# Reading the interface between a minibinder and a bacterial response regulator

The surface this binder covered was a hydrophobic patch, where strands of the target met a helix, bordered by loops and charged side chains. The target was a bacterial response regulatory domain-containing protein. The 93-residue minibinder laid its second helix across the patch, with its first and third helices on the flanks.

Target sequence: MVERELVILLAEDDEGHAYLVQQNLLDAGLANMVVHVKDGQEALDYIRCEGAYQARMPNGPLLLLLDINMPRVDGIEVLRQLKANPKTDEFPVIMLTTTDDPREVKRCYELGCSSYVTKPVEYDRFVEAVRRLGLFLAIVKVPREDDRA

Starting binder sequence: MSFAEELARVREQFRRLIARKYARGELSPEDARNMVEFYAILMVLMAANDPNFGEEVLELVRRFIERLIEDADELGYEVWFDEEGRLRARRKR

Structure prediction before any mutation:
């Protein structure tokens, strides 16, 4: 049976943050793939294999980390579109927020997100937690640049 | 809401979604494994970002991941961590 590499789609307009996430996961030896998209439209295009991603082969389910505040199409609109389409309404979505505004949180849950996380995201603690729980969550199928040795 | 209550809410979403796929005949062993893995990742991320991050929070996550595995088992799918810590799944019957 062909296994697909785990994909975490990070929809976040901060390039430096995305780079840091990938480096922390690599430094921990986790065979994860984080794909970074910079706005809501790019997130939708990636998931739908459209636009710049039209050559992408669908590779199974995704975990989406979705910033609420993004240019062009914001995170609330991305969530609404994903949950309105049966092909995408099963993807777990974690909303990234800068505050615990109860109205924003309530709206996200009403639209069907799985959870929310207040920024900044503690990715170093995530790596520590994976290690302490004894989890090896990677499905290694595509070599990463640092794993080619 | 307490961290345990947050985990319970996420588990209920998992239960609804996996049962729906099962009822539609759309739940393969690979699907069950993927769902458990994604929700486990979600719960670990929740723990990492909880203000009380530490041993007690991680123990709650461990227990809830076991509950996700039990939920899949109730639908006929054995899901387990192999000796390397990777998730595996197979149909029980």
């Amino acid at each position: 049976m062909v296994e697909r590499e785990l994909v975490i789609l990070l929809a976040e307009d901060d390039e430096g943050h995305a780079y840091l996430v990938q480096q922390n996961l690599l430094d921990a030896g986790l065979a994860n793939m984080v794909v970074h998209v910079k706005d809501g439209q790019e997130a939708l295009d990636y998931i739908r294999c459209e636009g710049a991603y039209q050559a992408r082969m669908p590779n199974g389910p995704l975990l989406l980390l979705l910033d609420i505040n993004m240019p062009r199409v914001d995170g609330i609109e991305v969530l609404r579109q994903l949950k309105a389409n049966p092909k995408t309404d099963e993807f777990p979505v974690i909303m990234l927020t800068t505050t615990d505004d109860p109205r924003e949180v309530k709206r996200c849950y009403e639209l069907g997100c799985s959870s929310y996380v207040t920024k900044p995201v503690e990715y170093d603690r995530f790596v520590e937690a994976v290690r302490r729980l004894g989890l090896f969550l990677a499905i290694v199928k595509v070599p990463r640049e640092d794993d080619r040795a | 809401m307490s961290f345990a209550e947050e985990l319970a809410r996420v588990r209920e979403q998992f239960r609804r979604l996996i049962a729906r796929k099962y009822a539609r005949g759309e739940l393969s062993p690979e699907d069950a494994r993927n769902m458990v893995e994604f929700y486990a990742i979600l719960m670990v991320l929740m723990a990492a970002n909880d203000p009380n991050f530490g041993e007690e929070v991680l123990e709650l996550v461990r227990r809830f991941i076991e509950r996700l595995i039990e939920d899949a088992d109730e639908l006929g799918y054995e899901v387990w961590f192999d000796e390397e810590g990777r998730l595996r799944a197979r149909r029980k019957r």

Every structure here was modeled, and every binding outcome was a prediction from those models rather than a measurement. A script chose the substitutions and made each variant from the current lead, the best design up to that point.

## The end of helix 2 and the face of helix 1

Ala48Gln, near the end of binder helix 2, was predicted to weaken binding. The alanine had rested against target Arg125 and Phe126. Glutamine kept those neighbors and hydrogen-bonded to the backbone of target Glu122, but binder Asn49 lost its own bond to that backbone, finding target Thr118 instead. The longer side chain may have disturbed an already close fit.

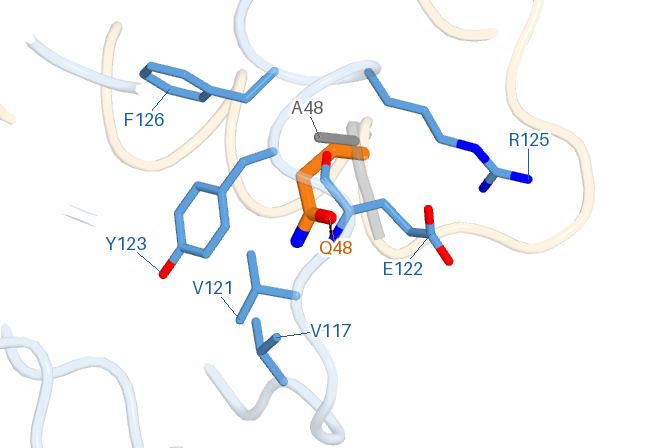
Ala48Gln near target Glu122, Arg125 and Phe126, with the old side chain in gray, the new one in orange and target residues in blue. Here and below, any dashes link polar atoms that lie close in one sampled model; the description keeps to bonds found in a majority of the models.

Pairing Gln13Phe in helix 1 with Glu55Lys in helix 3 was predicted to weaken binding greatly. Binder Gln13 had hydrogen-bonded to target Ser114 and the backbone of Gly112 and Cys113, which a phenyl ring cannot do. Binder Glu55 had formed a salt bridge with target Arg132, and lysine put a like charge in its place. Either loss could have mattered.

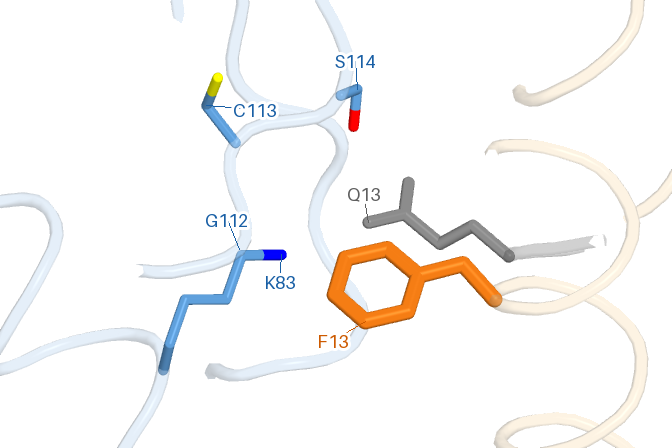
Gln13Phe with target Lys83, Gly112, Cys113 and Ser114.

Gln13His with Phe53Leu, in the loop after helix 2, was also predicted to weaken binding sharply. Although polar, histidine only grazed the target loop that glutamine had held. Leucine stayed against target Arg125 but lost the ring's reach to Glu128 and Ala129, so this variant loosened separate parts of the interface at once.

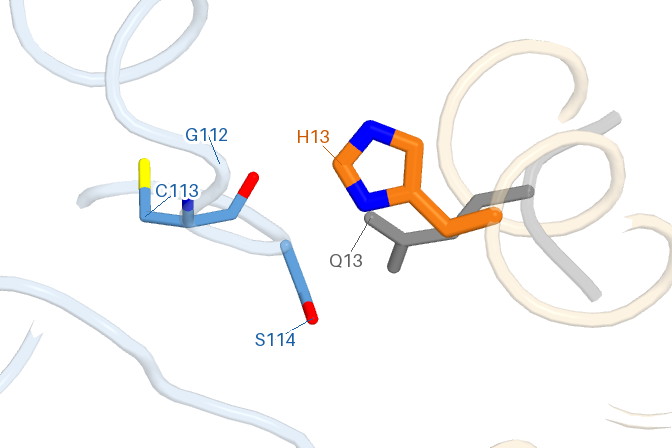
Gln13His beside target Gly112, Cys113 and Ser114.

Leu17Tyr, farther along helix 1, left predicted binding essentially unchanged. Tyrosine leaned on target Glu90, which leucine had only brushed, while binder Asn34 lost contact with target Pro61. Extra bulk at this edge brought no net benefit, and the starting design remained the current lead.

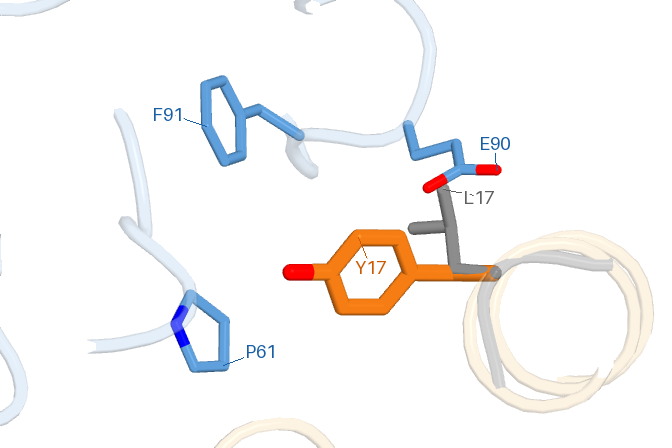
Leu17Tyr near target Pro61, Glu90 and Phe91, with the old binder overlaid on the new pose.

On its own, Gln13Ile was predicted to weaken binding. Isoleucine still touched target Ser114 but had no amide to bond with the loop. New contacts from binder helix 2 to target Ala138 and Ile139 did not compensate, suggesting that position 13 contributed through hydrogen bonding as well as by filling space.

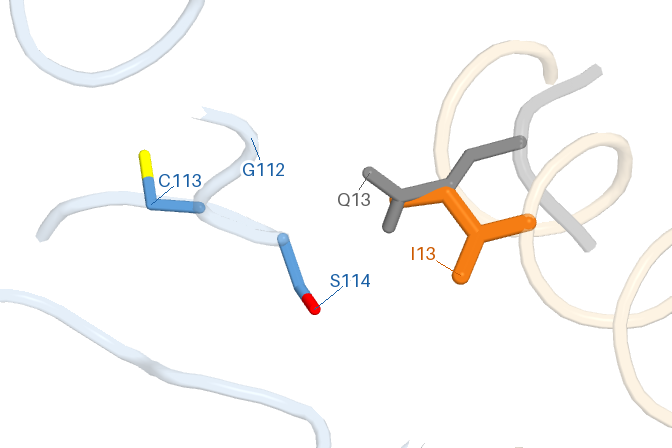
Gln13Ile facing target Gly112, Cys113 and Ser114.

## The charged rim and the flanks of helix 2

Arg20Asn in helix 1 and Glu30Tyr early in helix 2 together made little difference to predicted binding. The short asparagine gave up arginine's salt bridges to target Asp89 and Glu90, while tyrosine settled against target Arg4. Either the effects offset each other or these bridges were worth little, as is common for charges exposed to water.

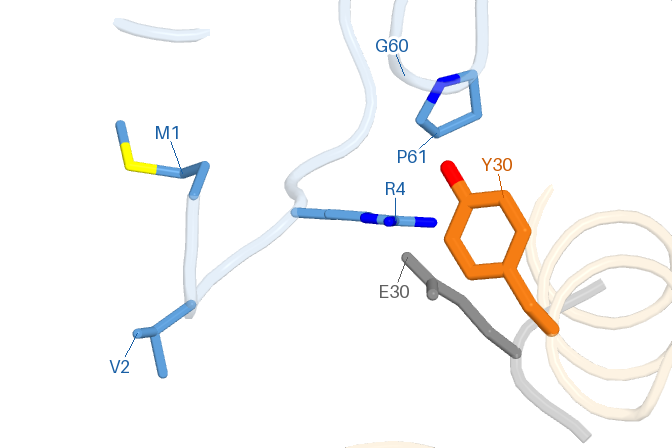
Glu30Tyr with target Met1, Val2, Arg4 and Pro61.

Combining Tyr39Val and Ala48Gln, both in helix 2, was predicted to weaken binding severely. Binder Tyr39 had lain against target Pro92, but the variant could not be placed reliably on the target, so its contacts were unknown. Because Ala48Gln alone had cost less, losing the tyrosine ring probably added to the damage.

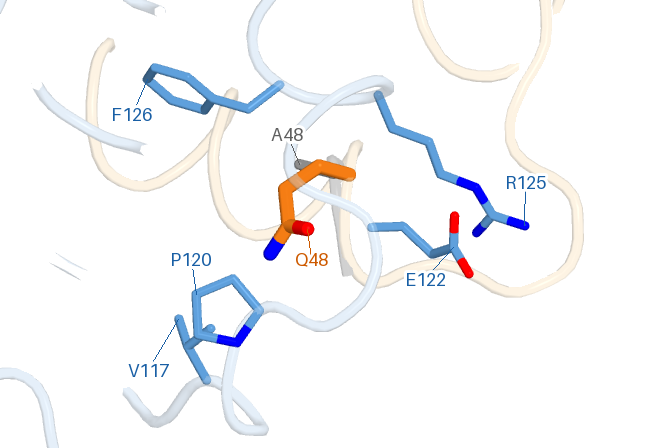
Ala48Gln with target Val117, Glu122, Arg125 and Phe126.

With Val10Gln in helix 1 and Phe81Met in the binder's first strand, predicted binding held steady. The new glutamine bonded to the backbone of target Ser114, and methionine reached target Leu135. Meanwhile, binder Gln13 lost its bonds to target Gly112 and Ser114, so the glutamines may simply have traded duties at the same loop.

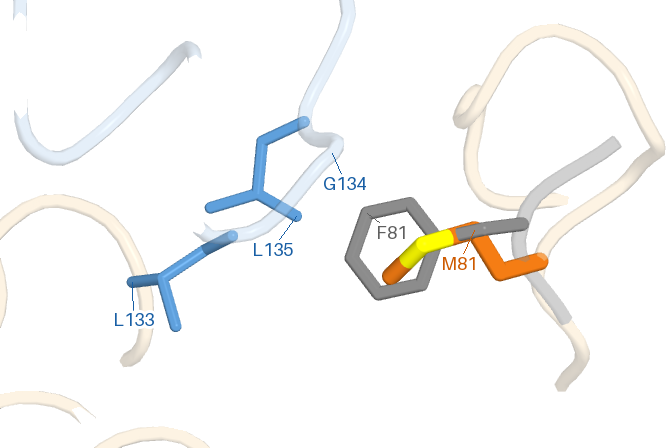
Phe81Met beside target Leu133, Gly134 and Leu135.

Ala48Ile, joined by Arg86Ile in the binder's second strand, was predicted to weaken binding. Position 86 had little contact with the target before or after. Binder Ile48 stayed against target Arg125 and Phe126, but binder Asn49 lost its bond to target Glu122, and binder Val44 slipped off target Ala129. Ala48Gln had produced the same losses, hinting that the trouble at position 48 was size rather than polarity.

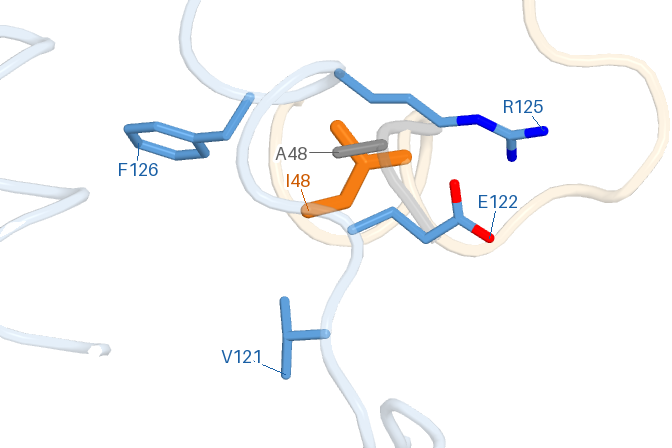
Ala48Ile among target Val121, Glu122, Arg125 and Phe126.

## The loop after helix 2 and the central pocket

The variant carrying Glu37Gln in helix 2 and Phe53Tyr in the following loop was predicted to strengthen binding. Tyrosine kept an aromatic ring against target Arg125 and Glu128 and added a hydrogen bond to Glu128, whose carboxylate is a natural partner for a hydroxyl. Binder position 37 lost its contact with target Leu137 and only skimmed Leu6. The new bond was a plausible explanation, though neither substitution was tested alone. Both were carried forward in the current lead.

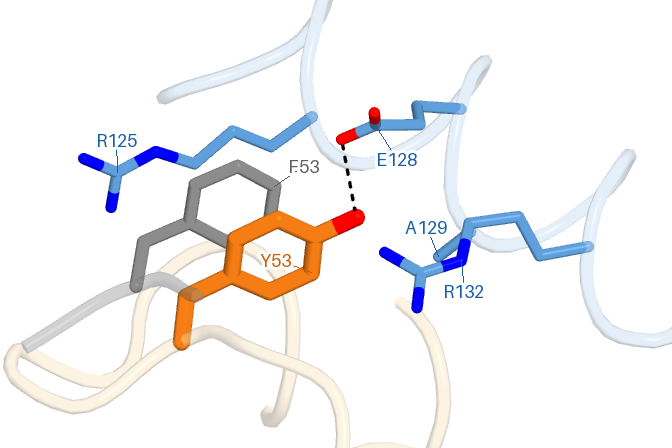
Phe53Tyr alongside target Arg125, Glu128, Ala129 and Arg132.

Arg20Asn with Leu45Lys, in helix 2, was predicted to weaken binding drastically. Binder Arg20 had paired with target Asp89, and binder Leu45 had nestled against target Ile94 and Phe126. No dependable bound arrangement emerged for the variant. Since Arg20Asn had been tolerated in another pairing, the likelier cause was lysine, whose charge would be costly to bury among hydrophobic side chains.

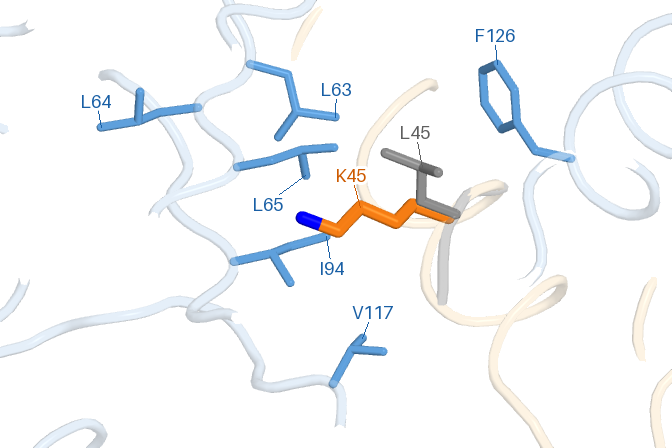
Leu45Lys overlaid on the earlier design's pose, near target Leu63, Leu65, Ile94 and Phe126.

Predicted binding hardly moved with Arg33Met in helix 2 and Phe81Ala in the first strand. Neither side chain at position 33 engaged the target consistently. In the current lead, binder Phe81 had come to rest on target Leu135, and alanine removed that contact, which suggested it was dispensable.

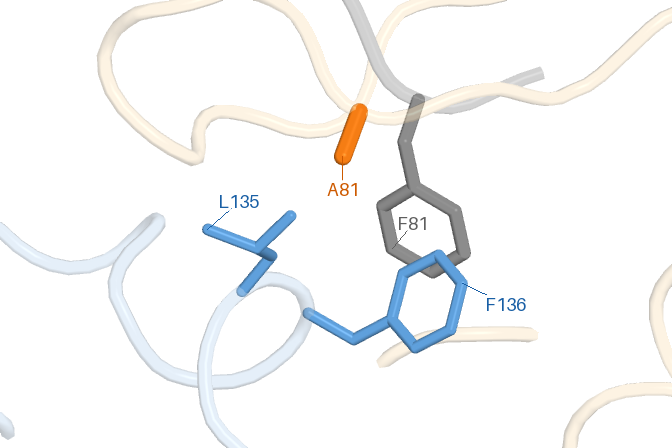
Phe81Ala near target Leu135 and Phe136.

Leu45Trp plus Arg86Leu likewise left predicted binding about level. Tryptophan retained target Ile94 and Phe126 and extended to Leu65, Val121 and Tyr123, while binder Leu86 met target Ile139. The pocket apparently had room for a large hydrophobic ring, but touching more of the target brought no clear gain.

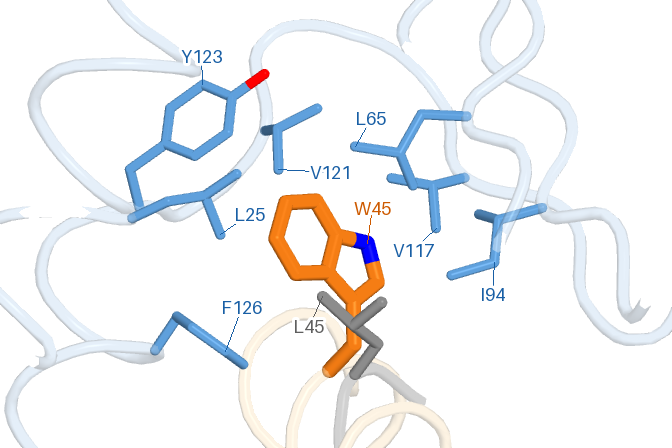
Leu45Trp among target Leu65, Ile94, Val121, Tyr123 and Phe126.

## Along the length of helix 2

Glu30Arg, together with Ile69Leu in helix 3, had no appreciable effect on predicted binding. In the current lead, binder Glu30 had formed a salt bridge with target Arg4, whereas arginine found no lasting partner. Position 69 stayed clear of the target throughout. Once again, a charge pair at the rim seemed expendable.

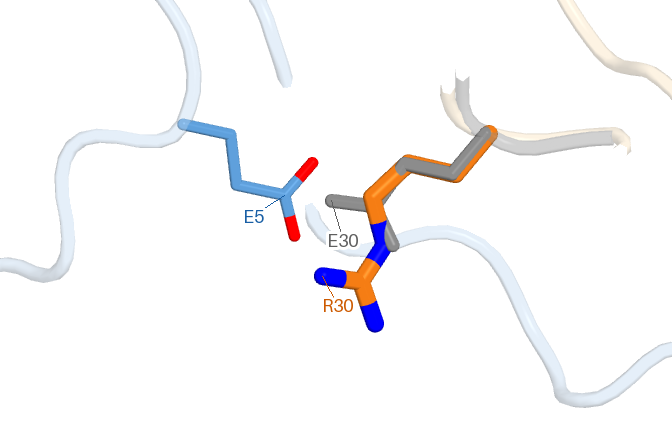
Glu30Arg near target Glu5, with the old binder overlaid on the new pose.

Arg33Lys was predicted to leave binding much as it was. The substitution preserved a positive charge at a position with no stable hold on the target. Elsewhere, binder Arg9 lost its bond to the backbone of target Ser114 without evident cost.

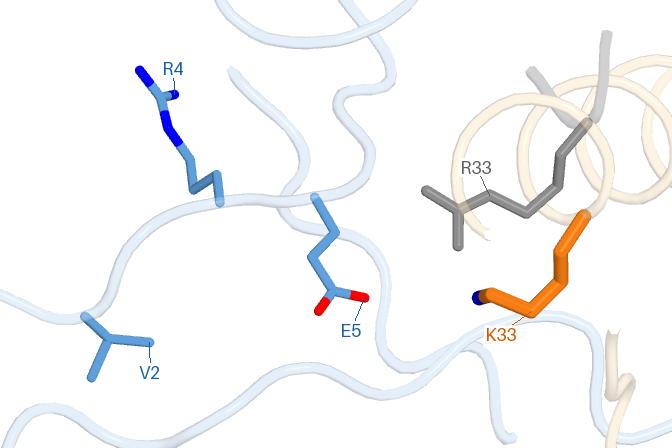
Arg33Lys with target Val2, Arg4 and Glu5.

Leu45Met was predicted to strengthen binding, and this variant became the current lead. Methionine kept leucine's contacts with target Ile94 and Phe126 and also reached Tyr123. In addition, binder Asn49 settled against target Glu122, and binder Arg86 against target Leu137. Tryptophan had also reached Tyr123 in a variant that gained nothing, so that contact alone was an incomplete explanation. Methionine's flexible, unbranched chain may have fitted the pocket more comfortably.

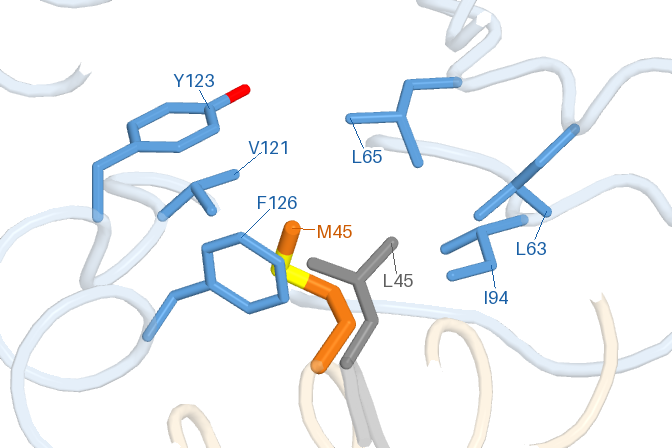
Leu45Met among target Leu65, Ile94, Tyr123 and Phe126.

Val44Leu in helix 2 and Tyr53Asp in the loop were together predicted to weaken binding substantially. Aspartate lost tyrosine's contact and hydrogen bond with target Glu128 and brought a negative charge near that glutamate. Leucine exchanged target Val130 for Leu133. The whole binder shifted, drawing its Ile41 away from target Leu6 and Ile139, and its Leu58 away from target Leu133. Crowding, charge repulsion or both could have been responsible.

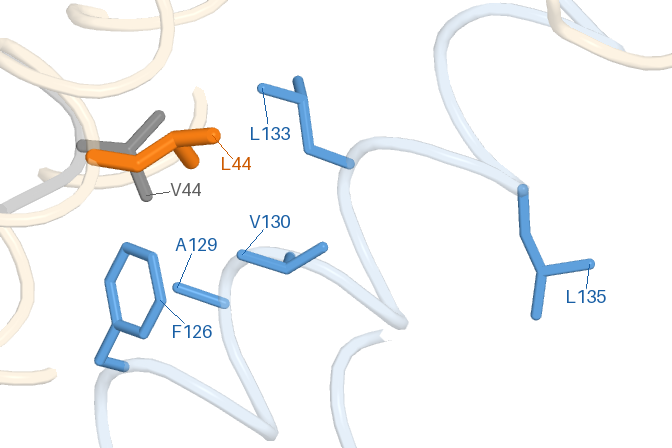
Val44Leu facing target Phe126, Ala129, Val130 and Leu133.

Leu17Val in helix 1 with Phe38Lys in helix 2 was predicted to strengthen binding, and both substitutions were kept. Valine touched target Glu90, as leucine had in the current lead. Binder Phe38 had rested on target Leu6, Pro61 and Leu62. Lysine instead lay along Pro61 and Pro92 and formed a salt bridge with target Glu90, whose backbone also gained a hydrogen bond from binder Tyr39. Lysine probably suited this boundary because its carbon chain could cover nonpolar surface while its charged tip found a partner, though valine's share could not be separated.

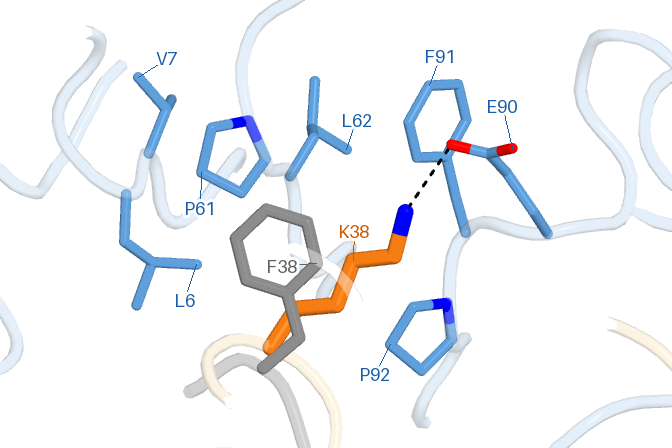
Phe38Lys with target Leu6, Pro61, Leu62, Glu90 and Pro92.

## The whole interface

The best design overall carried Leu17Val, Glu37Gln, Phe38Lys, Leu45Met and Phe53Tyr. It was predicted to bind far more strongly than the starting design, and its interface was modeled with confidence.

Final binder sequence: MSFAEELARVREQFRRVIARKYARGELSPEDARNMVQKYAILMVMMAANDPNYGEEVLELVRRFIERLIEDADELGYEVWFDEEGRLRARRKR

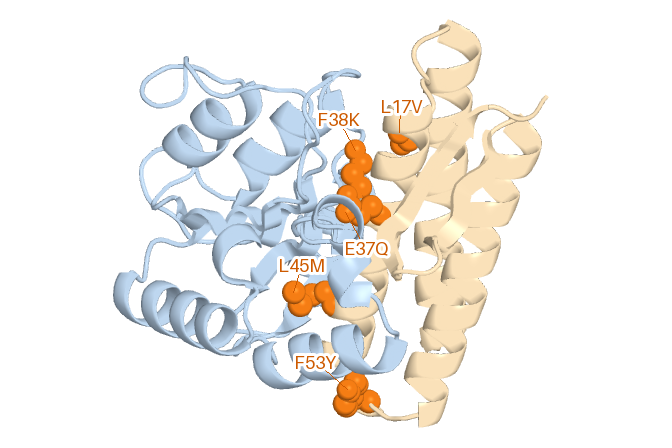
The final complex, with the target in pale blue, the binder in pale orange and side chains that differ from the start as orange spheres.

The predictions favored a hydrophobic face on helix 2, with binder Ile41, Leu42, Val44 and Met45 covering the patch around target Ile94 and Phe126. Methionine did best among the residues tried at position 45, and small alanine did best at 48, where the neighboring Asn49 bonded to the target's backbone. Helix 3 extended the covered surface through binder Leu58 and Val61 on target Leu133, although those positions were never varied.

Around that core, the predictions favored polar groups with well-placed partners: glutamine at binder position 13 for the target loop from Gly112 to Ser114 and, on the evidence of paired substitutions, tyrosine at 53 for target Glu128 and lysine at 38 for target Glu90. Binder positions 30, 33 and 81 appeared tolerant. The changes to avoid, judging by the variants with weaker predicted binding, were burying a charge at 45, enlarging 48 and possibly 44, replacing Gln13, and removing the aromatic rings at 39 or 53.